Designing a minibinder against a DUF503 protein

The target was a DUF503 domain-containing protein from Geothermobacter hydrogeniphilus. Its site was a sheet face, including V19, I21, S55, V73, V75, L109 and Y111, bordered by a helix carrying K42 and R49.

Target sequence: MPVAAASATARSEGWGMIVGILRLELLLHGPQSLKEKRGLLKKLIARLRNRFPISIAEVDHQDCWQRAGLGIVVVGVESAPIERLADRLEEEIAHSGLAETGLRHFELLHYSGVDDSGCI

Starting binder, a helical protein of 93 residues: SIASFERLTKKQAEALLKIAINSWEEIKELLKSGEITKEEAKQNLPTIIAQLVLYKHYLPKNKKSKSGSKKAEKILLEMLEEIMEEPIEILRS

This is the structural model for those sequences.
């Protein structure tokens, strides 16, 4: 099974990848203007980006100082760690005291190149 | 046919690209202002790279998103130039 051994080397470079896309609606405490919202949200996002290996941005409610829609992406090789990371993100937001989470949407996308053992 | 078998919907592809663009722009601003270090930014780059690679590889068949593909390429090049160039060479030895 020589091709299987070569494929094993290729597998280590991203064949098993799961992408989590988390959408969170935030209710913001405190801001009384969009300027204040931007400052608060920048602080919150920076804290999350520093603590977690994620991609994160505001993706909705940019015109509303009482709400923010966050889009968050995380990647991994197993779904359970990604789901736990999503839970940890929500806990970190709550612990910050800067915002409460509202509506939540989470989906997992599976991208695995199951090796094609074409040498069989 | 090929072993990749979960295709992005248009909505998923647009979300991946939008989040990656905004995330990278914010990271660039923070690096420029000194609010974060390159080391801090590196923790987030694999995710952004994965987003952009998936966007380009699994783009829906209608190719109306030429500007999106160009944006994805630009971001990948910027990340290599700004973050990865020197540390990657050191780590590879």
């Amino acid at each position: 099974m020589p091709v299987a051994a070569a494929s094993a080397t290729a597998r280590s470079e991203g064949w098993g990848m799961i992408v989590g896309i988390l959408r969170l609606e935030l209710l913001l405490h405190g801001p009384q203007s969009l300027k204040e919202k931007r400052g608060l949200l920048k602080k919150l996002i920076a804290r999350l980006r520093n603590r977690f290996p994620i991609s994160i941005a505001e993706v909705d409610h940019q015109d509303c100082w009482q709400r923010a829609g966050l889009g968050i992406v995380v990647v991994g090789v197993e779904s359970a760690p990604i789901e736990r990371l999503a839970d940890r993100l929500e806990e970190e937001i709550a612990h910050s005291g800067l915002a409460e989470t509202g509506l939540r949407h989470f989906e997992l996308l599976h991208y695995s190149g199951v090796d094609d053992s074409g040498c069989i | 046919s090929i072993a990749s078998f979960e295709r992005l919907t248009k909505k998923q592809a647009e979300a991946l690209l939008k989040i990656a663009i905004n995330s990278w722009e914010e990271i660039k601003e923070l690096l420029k202002s000194g609010e974060i270090t390159k080391e801090e930014a590196k923790q987030n780059l694999p995710t952004i790279i994965a987003q952009l690679v998936l966007y380009k590889h699994y783009l829906p068949k209608n190719k109306k998103s030429k500007s999106g593909s160009k944006k994805a390429e630009k971001i990948l090049l910027e990340m290599l130039e700004e973050i990865m160039e020197e540390p990657i060479e050191i780590l590879r030895s």

All structures and binding changes here were computed, not measured. Each trial mutated the best binder so far, called the template, and was compared with it.

Trial 1. N22E+Q51W changed binder N22, which lay against target A57, and binder Q51, which hydrogen-bonded to target S55 and rested on V73. This form was predicted to grip the target far less tightly. It had no reliable docked position. Tryptophan may have been too bulky, though the new charge could also have contributed.

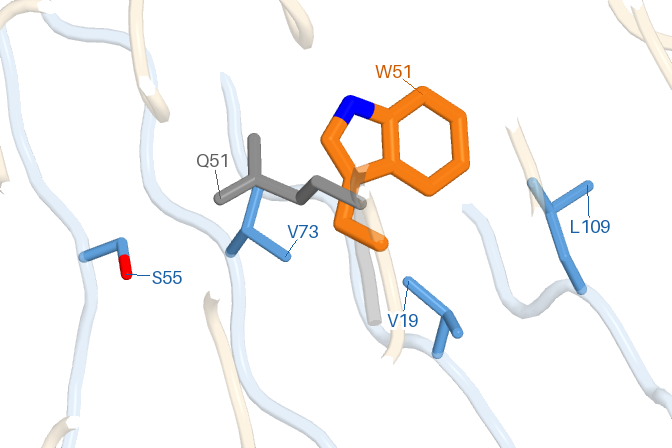
Q51W near target V19, S55, V73 and L109, with the old side chain gray, the new one orange and target residues blue. In every panel, a dashed line is a polar contact in that particular model; the description keeps to bonds found in a majority of the models.

Trial 2. F5V+A13G altered F5 in the binder's first helix, which only grazed target S112, and A13 in its second, which had no lasting contact. With this pair, predicted binding improved, and it became the template. V5 settled against target Y111, while G13 made no contact. The smaller hydrophobic side chain perhaps fitted better beside the tyrosine, but neither mutation was tested alone.

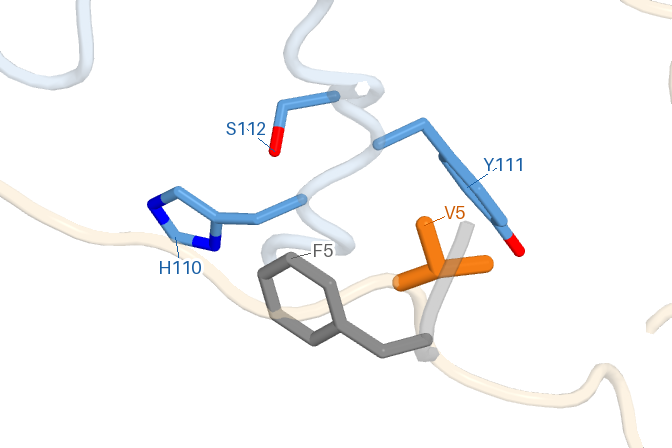
F5V beside target H110, Y111 and S112.

Trial 3. N44D+Q51L changed two residues in the binder's third helix. N44 had hydrogen-bonded to the target backbone at R49, F52 and I54, and Q51 to S55. The change hurt predicted binding badly, leaving no dependable model of the complex. Neither aspartate nor leucine has the amide's ability to donate hydrogen bonds, a plausible cause.

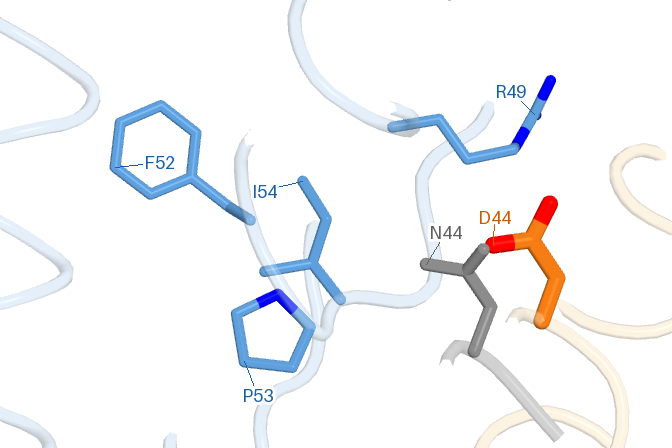
N44D beside target R49, F52, P53 and I54.

Trial 4. A3V+Q12T replaced binder A3, which shared a backbone hydrogen bond with target S112, and binder Q12, which hydrogen-bonded to target E107 and lay on L109. The pair weakened the modelled interaction. V3 lost contact, and T12 only brushed target I21, E107 and L109. Threonine was probably too short to reach the glutamate.

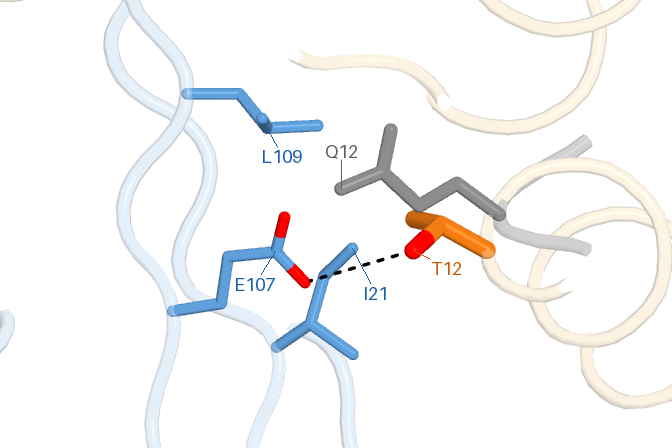
Q12T near target I21, E107 and L109.

Trial 5. A50T enlarged a binder alanine in the third helix that scarcely reached target M17 and V75. The predicted verdict was an improved binder, and A50T was carried forward. T50 sat against both residues, apparently filling spare room. The gain came even though, in this model, binder S23 lost its hydrogen bonds and binder L54 its contact with target V19.

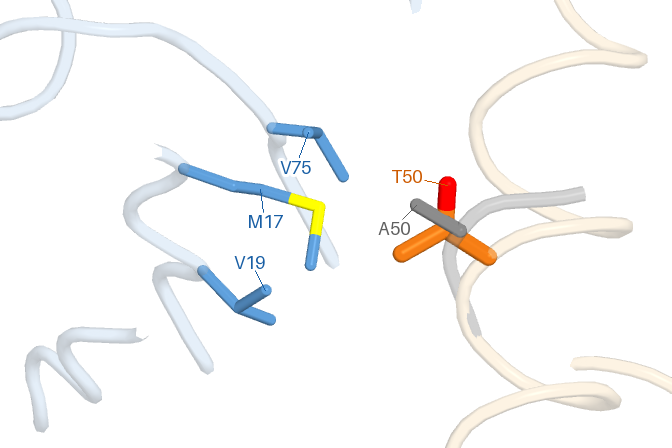
A50T with target M17, V19 and V75.

Trial 6. L8N+I27L changed binder L8, a loop residue skimming target L109 and Y111, and binder I27, which leaned on target R49. This form was expected to hold the target far more weakly. Its placement was uncertain. Asparagine may have suited the hydrophobic patch poorly, or leucine's different branching may have disturbed the packing.

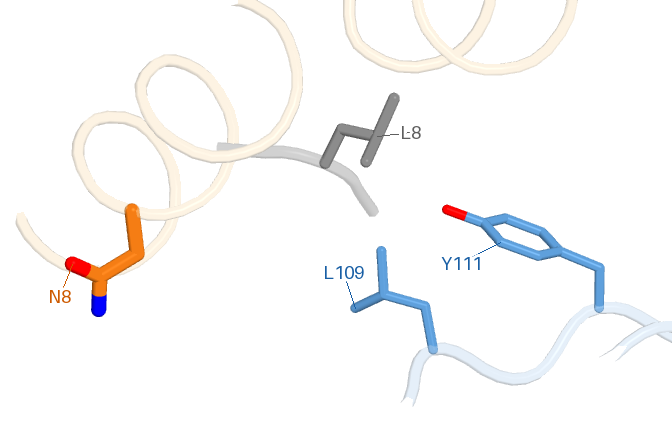
L8N, overlaid on the template's pose, near target L109 and Y111.

Trial 7. A20Y put a large ring in the binder's second helix, where alanine had just touched target S55. With A20Y, computed binding weakened sharply, and no credible complex emerged. The likeliest explanation was that tyrosine had no room between helix and sheet.

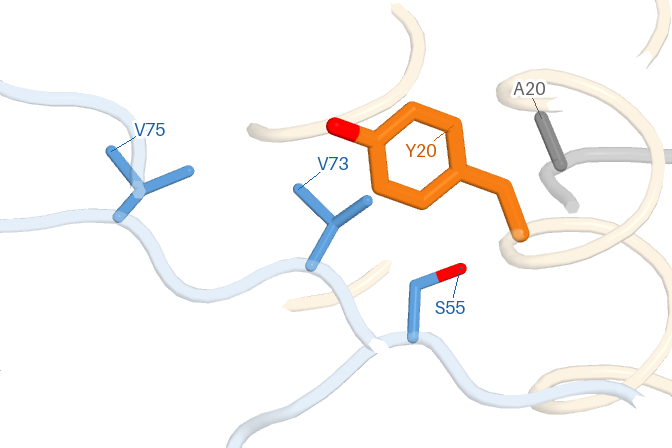
A20Y, overlaid on the template's pose, near target S55, V73 and V75.

Trial 8. A3N+E40P replaced two peripheral binder residues, with A3 grazing target S112 and G113 and E40 grazing target N50. The change was about neutral for predicted binding, and the template stayed. N3 still brushed S112 and P40 made no contact, while binder E6 gained packing on target Y111 and binder S23 a hydrogen bond to target S55. Both mutated positions seemed to contribute little.

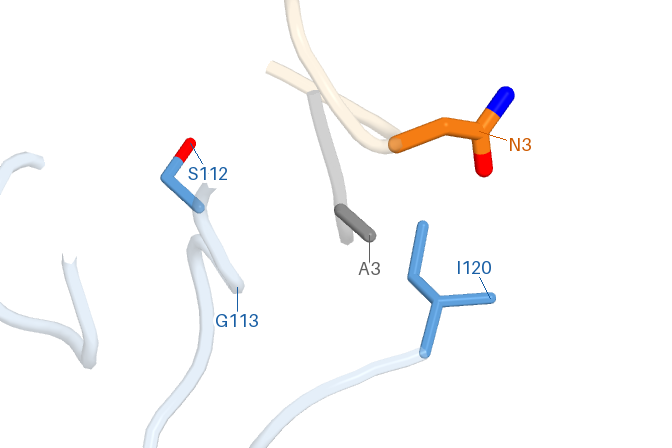
A3N near target S112, G113 and I120.

Trial 9. Q12I+N22I replaced two binder amides, Q12 on target E107 and L109, and N22 on target A57. Together they greatly weakened the predicted interaction. No trustworthy pose was found. Isoleucine could not have kept the hydrogen bond to E107, which echoed trial 4, although the effect of N22I remained inseparable.

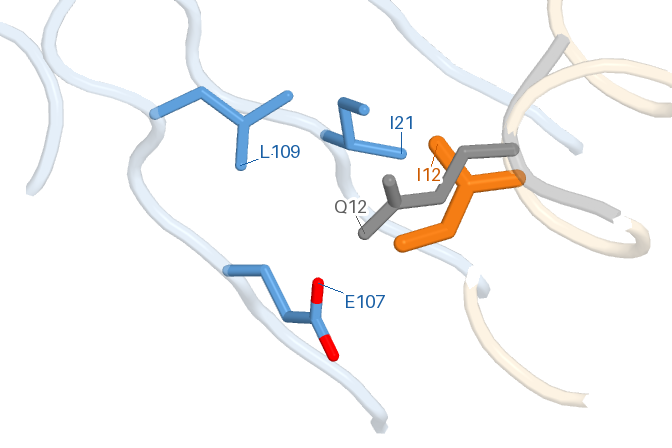
Q12I near target I21, E107 and L109.

Trial 10. E6K+I19K changed binder E6, which lay on target L109 and hydrogen-bonded to the H110 backbone, and binder I19, which nestled among target S55, I56, G71 and V73. The prediction was a severely impaired binder, without a convincing docked arrangement. Burying lysine's charge against the sheet was probably costly, and the charge reversal at position 6 may have added to that.

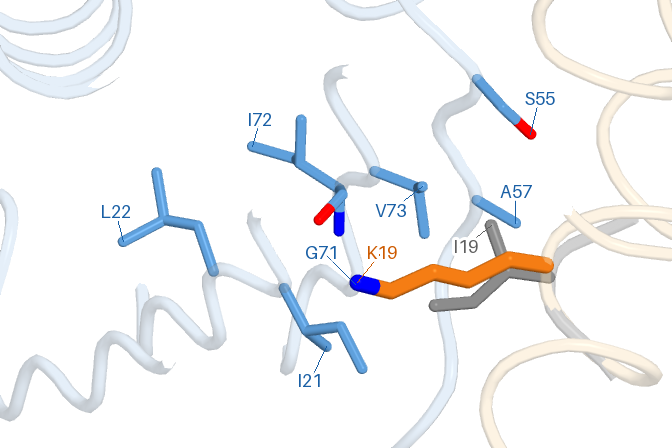
I19K, overlaid on the template's pose, near target I21, S55, A57, G71 and V73.

Trial 11. N44D+Q51A again replaced the binder amides that bonded to the target's R49, F52 and I54 backbone and to S55. This form was modelled as gripping far less tightly. D44 still touched R49 but made none of the backbone bonds, and A51 made no contact. Binder I27 and Q43 also lost their contacts with the target helix, and gains at binder I19 and S23 did not compensate. Aspartate's inability to donate to backbone carbonyls offered a likely partial explanation.

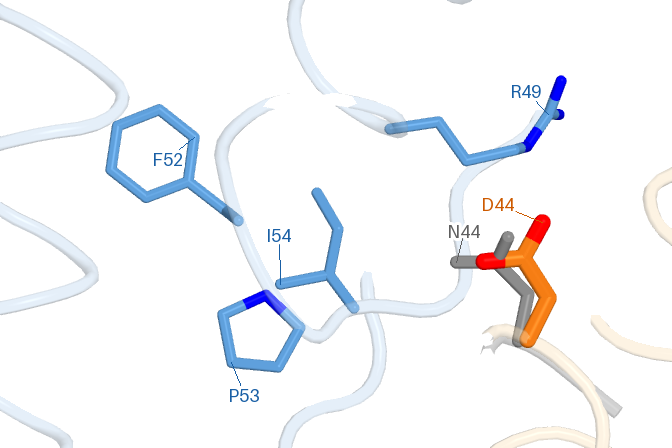
N44D with target R49, F52, P53 and I54.

Trial 12. E26D+T47V shortened binder E26, which packed and formed a salt bridge with target R49, and replaced binder T47, which hydrogen-bonded to the target P53 backbone and covered I54, S55, V73 and V75. With these mutations, modelled binding improved, giving the next template. D26 kept the salt bridge, and V47 kept the packing without the hydrogen bond. Binder I19 and N22 each lost a contact. Valine plausibly suited this largely hydrophobic patch better, but the credit belonged to the pair.

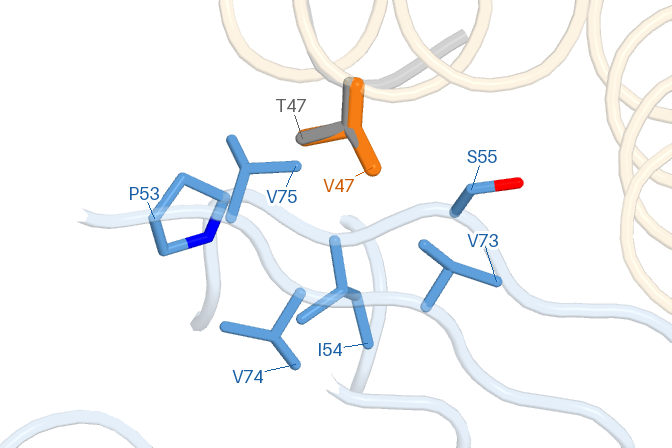
T47V among target P53, I54, S55, V73, V74 and V75.

Trial 13. V5A+A20G trimmed binder V5, which rested on target Y111, and binder A20, which grazed target S55. The change was very damaging to predicted binding. The binder shifted, with A5 merely brushing target H110 and G20 still near S55. Lost tyrosine packing and a glycine-loosened helix were both possible causes.

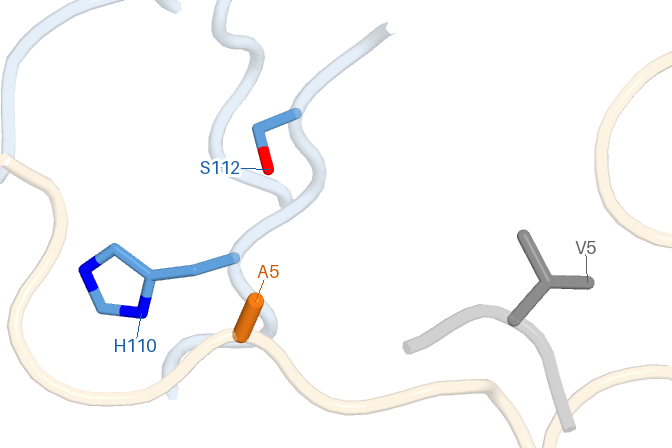
V5A near target H110 and S112, with the old binder overlaid on the new pose.

Trial 14. L16F+V47A enlarged binder L16, which lay on target I21 and V73, and shrank binder V47, which covered target I54, S55, V73 and V75. The pair weakened the computed interaction. F16 additionally reached target V19, but A47 lost V73 and V75. The gap probably outweighed the added contacts, including new ones from binder N22 and I48, though phenylalanine may itself have fitted poorly.

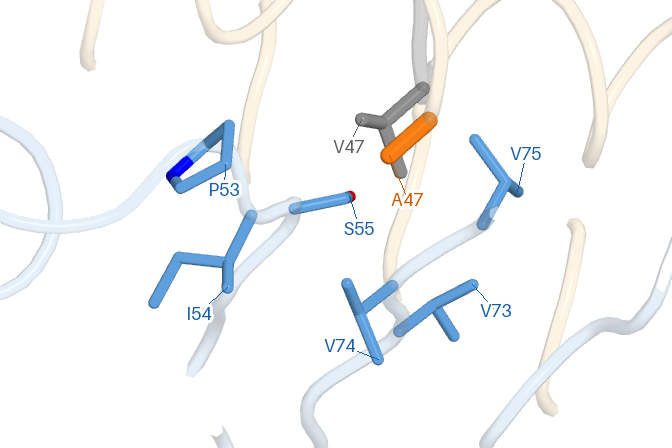
V47A among target P53, I54, S55, V73, V74 and V75.

Trial 15. S23N+E35K changed binder S23, by then hydrogen-bonded to target S55 and the I56 backbone, and binder E35, a loop residue salt-bridged to target K42. The predicted verdict was an impaired binder. N23 bonded to R49 and S55 and packed on I56, while K35 made no contact. Binder E29 took over the bridge to K42, but binder Q43 lost its bond to the R49 backbone. Charge repulsion or crowding by asparagine could have been responsible.

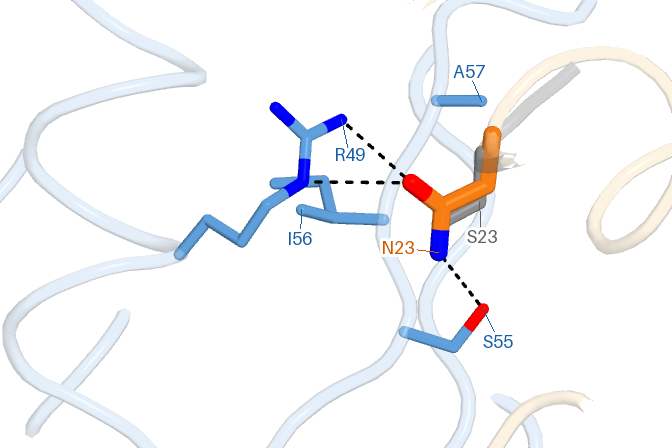
S23N with target R49, S55, I56 and A57.

Trial 16. S4N+I48Y replaced binder S4, lightly touching target H110, Y111 and S112, and binder I48, lightly touching target S55. This form was predicted to grip less tightly. N4 lost contact and Y48 pressed on S55, while binder N44 stopped packing on target R49. The ring may have nudged the third helix out of place.

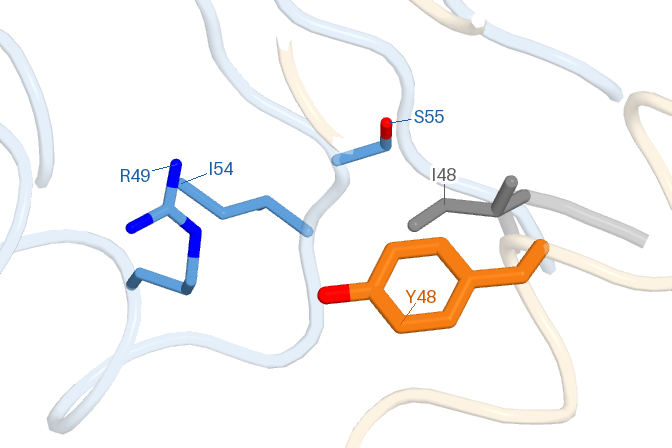
I48Y near target R49, I54 and S55.

Trial 17. V5L+L54F enlarged binder V5, which sat on target Y111, and binder L54, which sat on target V19 and Y111. With both, predicted binding weakened. The new residues kept those contacts and F54 added target L109, but binder Q43 lost its bonds to the target R49 and N50 backbone. Extra bulk at one end of the interface may have loosened the other.

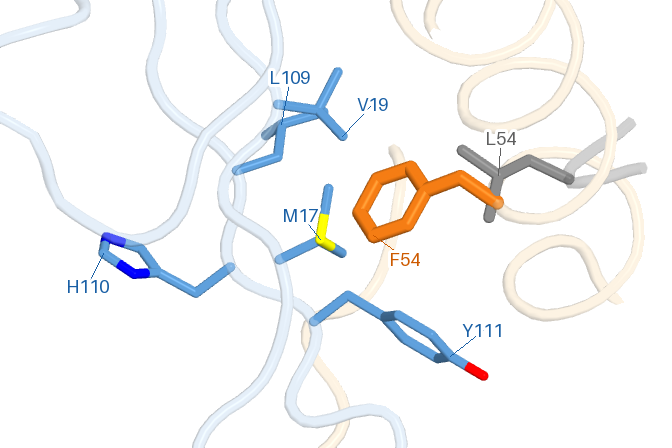
L54F among target M17, V19, L109, H110 and Y111.

The best design came from trial 12 and carried F5V+A13G+E26D+T47V+A50T. It was predicted to bind far better than the starting binder, with a confidently modelled interface.

Final sequence: SIASVERLTKKQGEALLKIAINSWEDIKELLKSGEITKEEAKQNLPVIITQLVLYKHYLPKNKKSKSGSKKAEKILLEMLEEIMEEPIEILRS

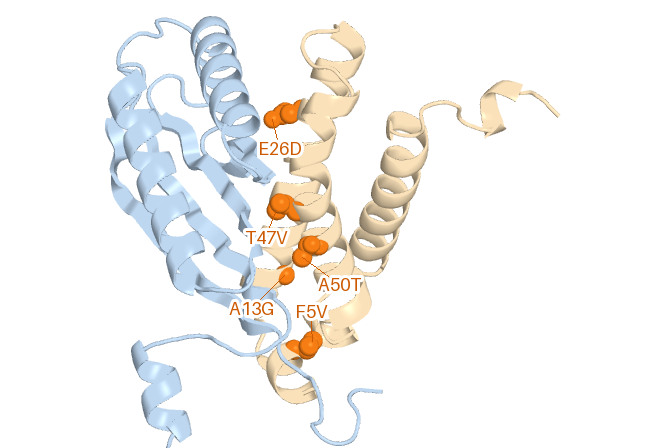
The final complex, with the target pale blue, the binder pale orange and side chains that differ from the start as orange spheres.

For this target, the predictions favored modestly sized side chains over the sheet. Binder L16, I19, V47 and T50 covered the patch around target I21, V73, V75 and M17, while binder V5, L8 and L54 gathered around target Y111. Binder position 20 did best as alanine.

Around that core, they favored well-placed polar groups: binder Q12 for target E107, binder S23 and Q51 for target S55, and binder Q43 and N44 for the target backbone from R49 to I54. Acidic residues at binder positions 26 and 35 paired with target R49 and K42.

The predictions argued against adding aromatic bulk over the sheet, burying a charge, trimming either valine to alanine, or replacing the amides at binder positions 12, 44 and 51. Most of these lessons came from paired mutations, so only the benefit of A50T and the cost of A20Y could be assigned to single changes.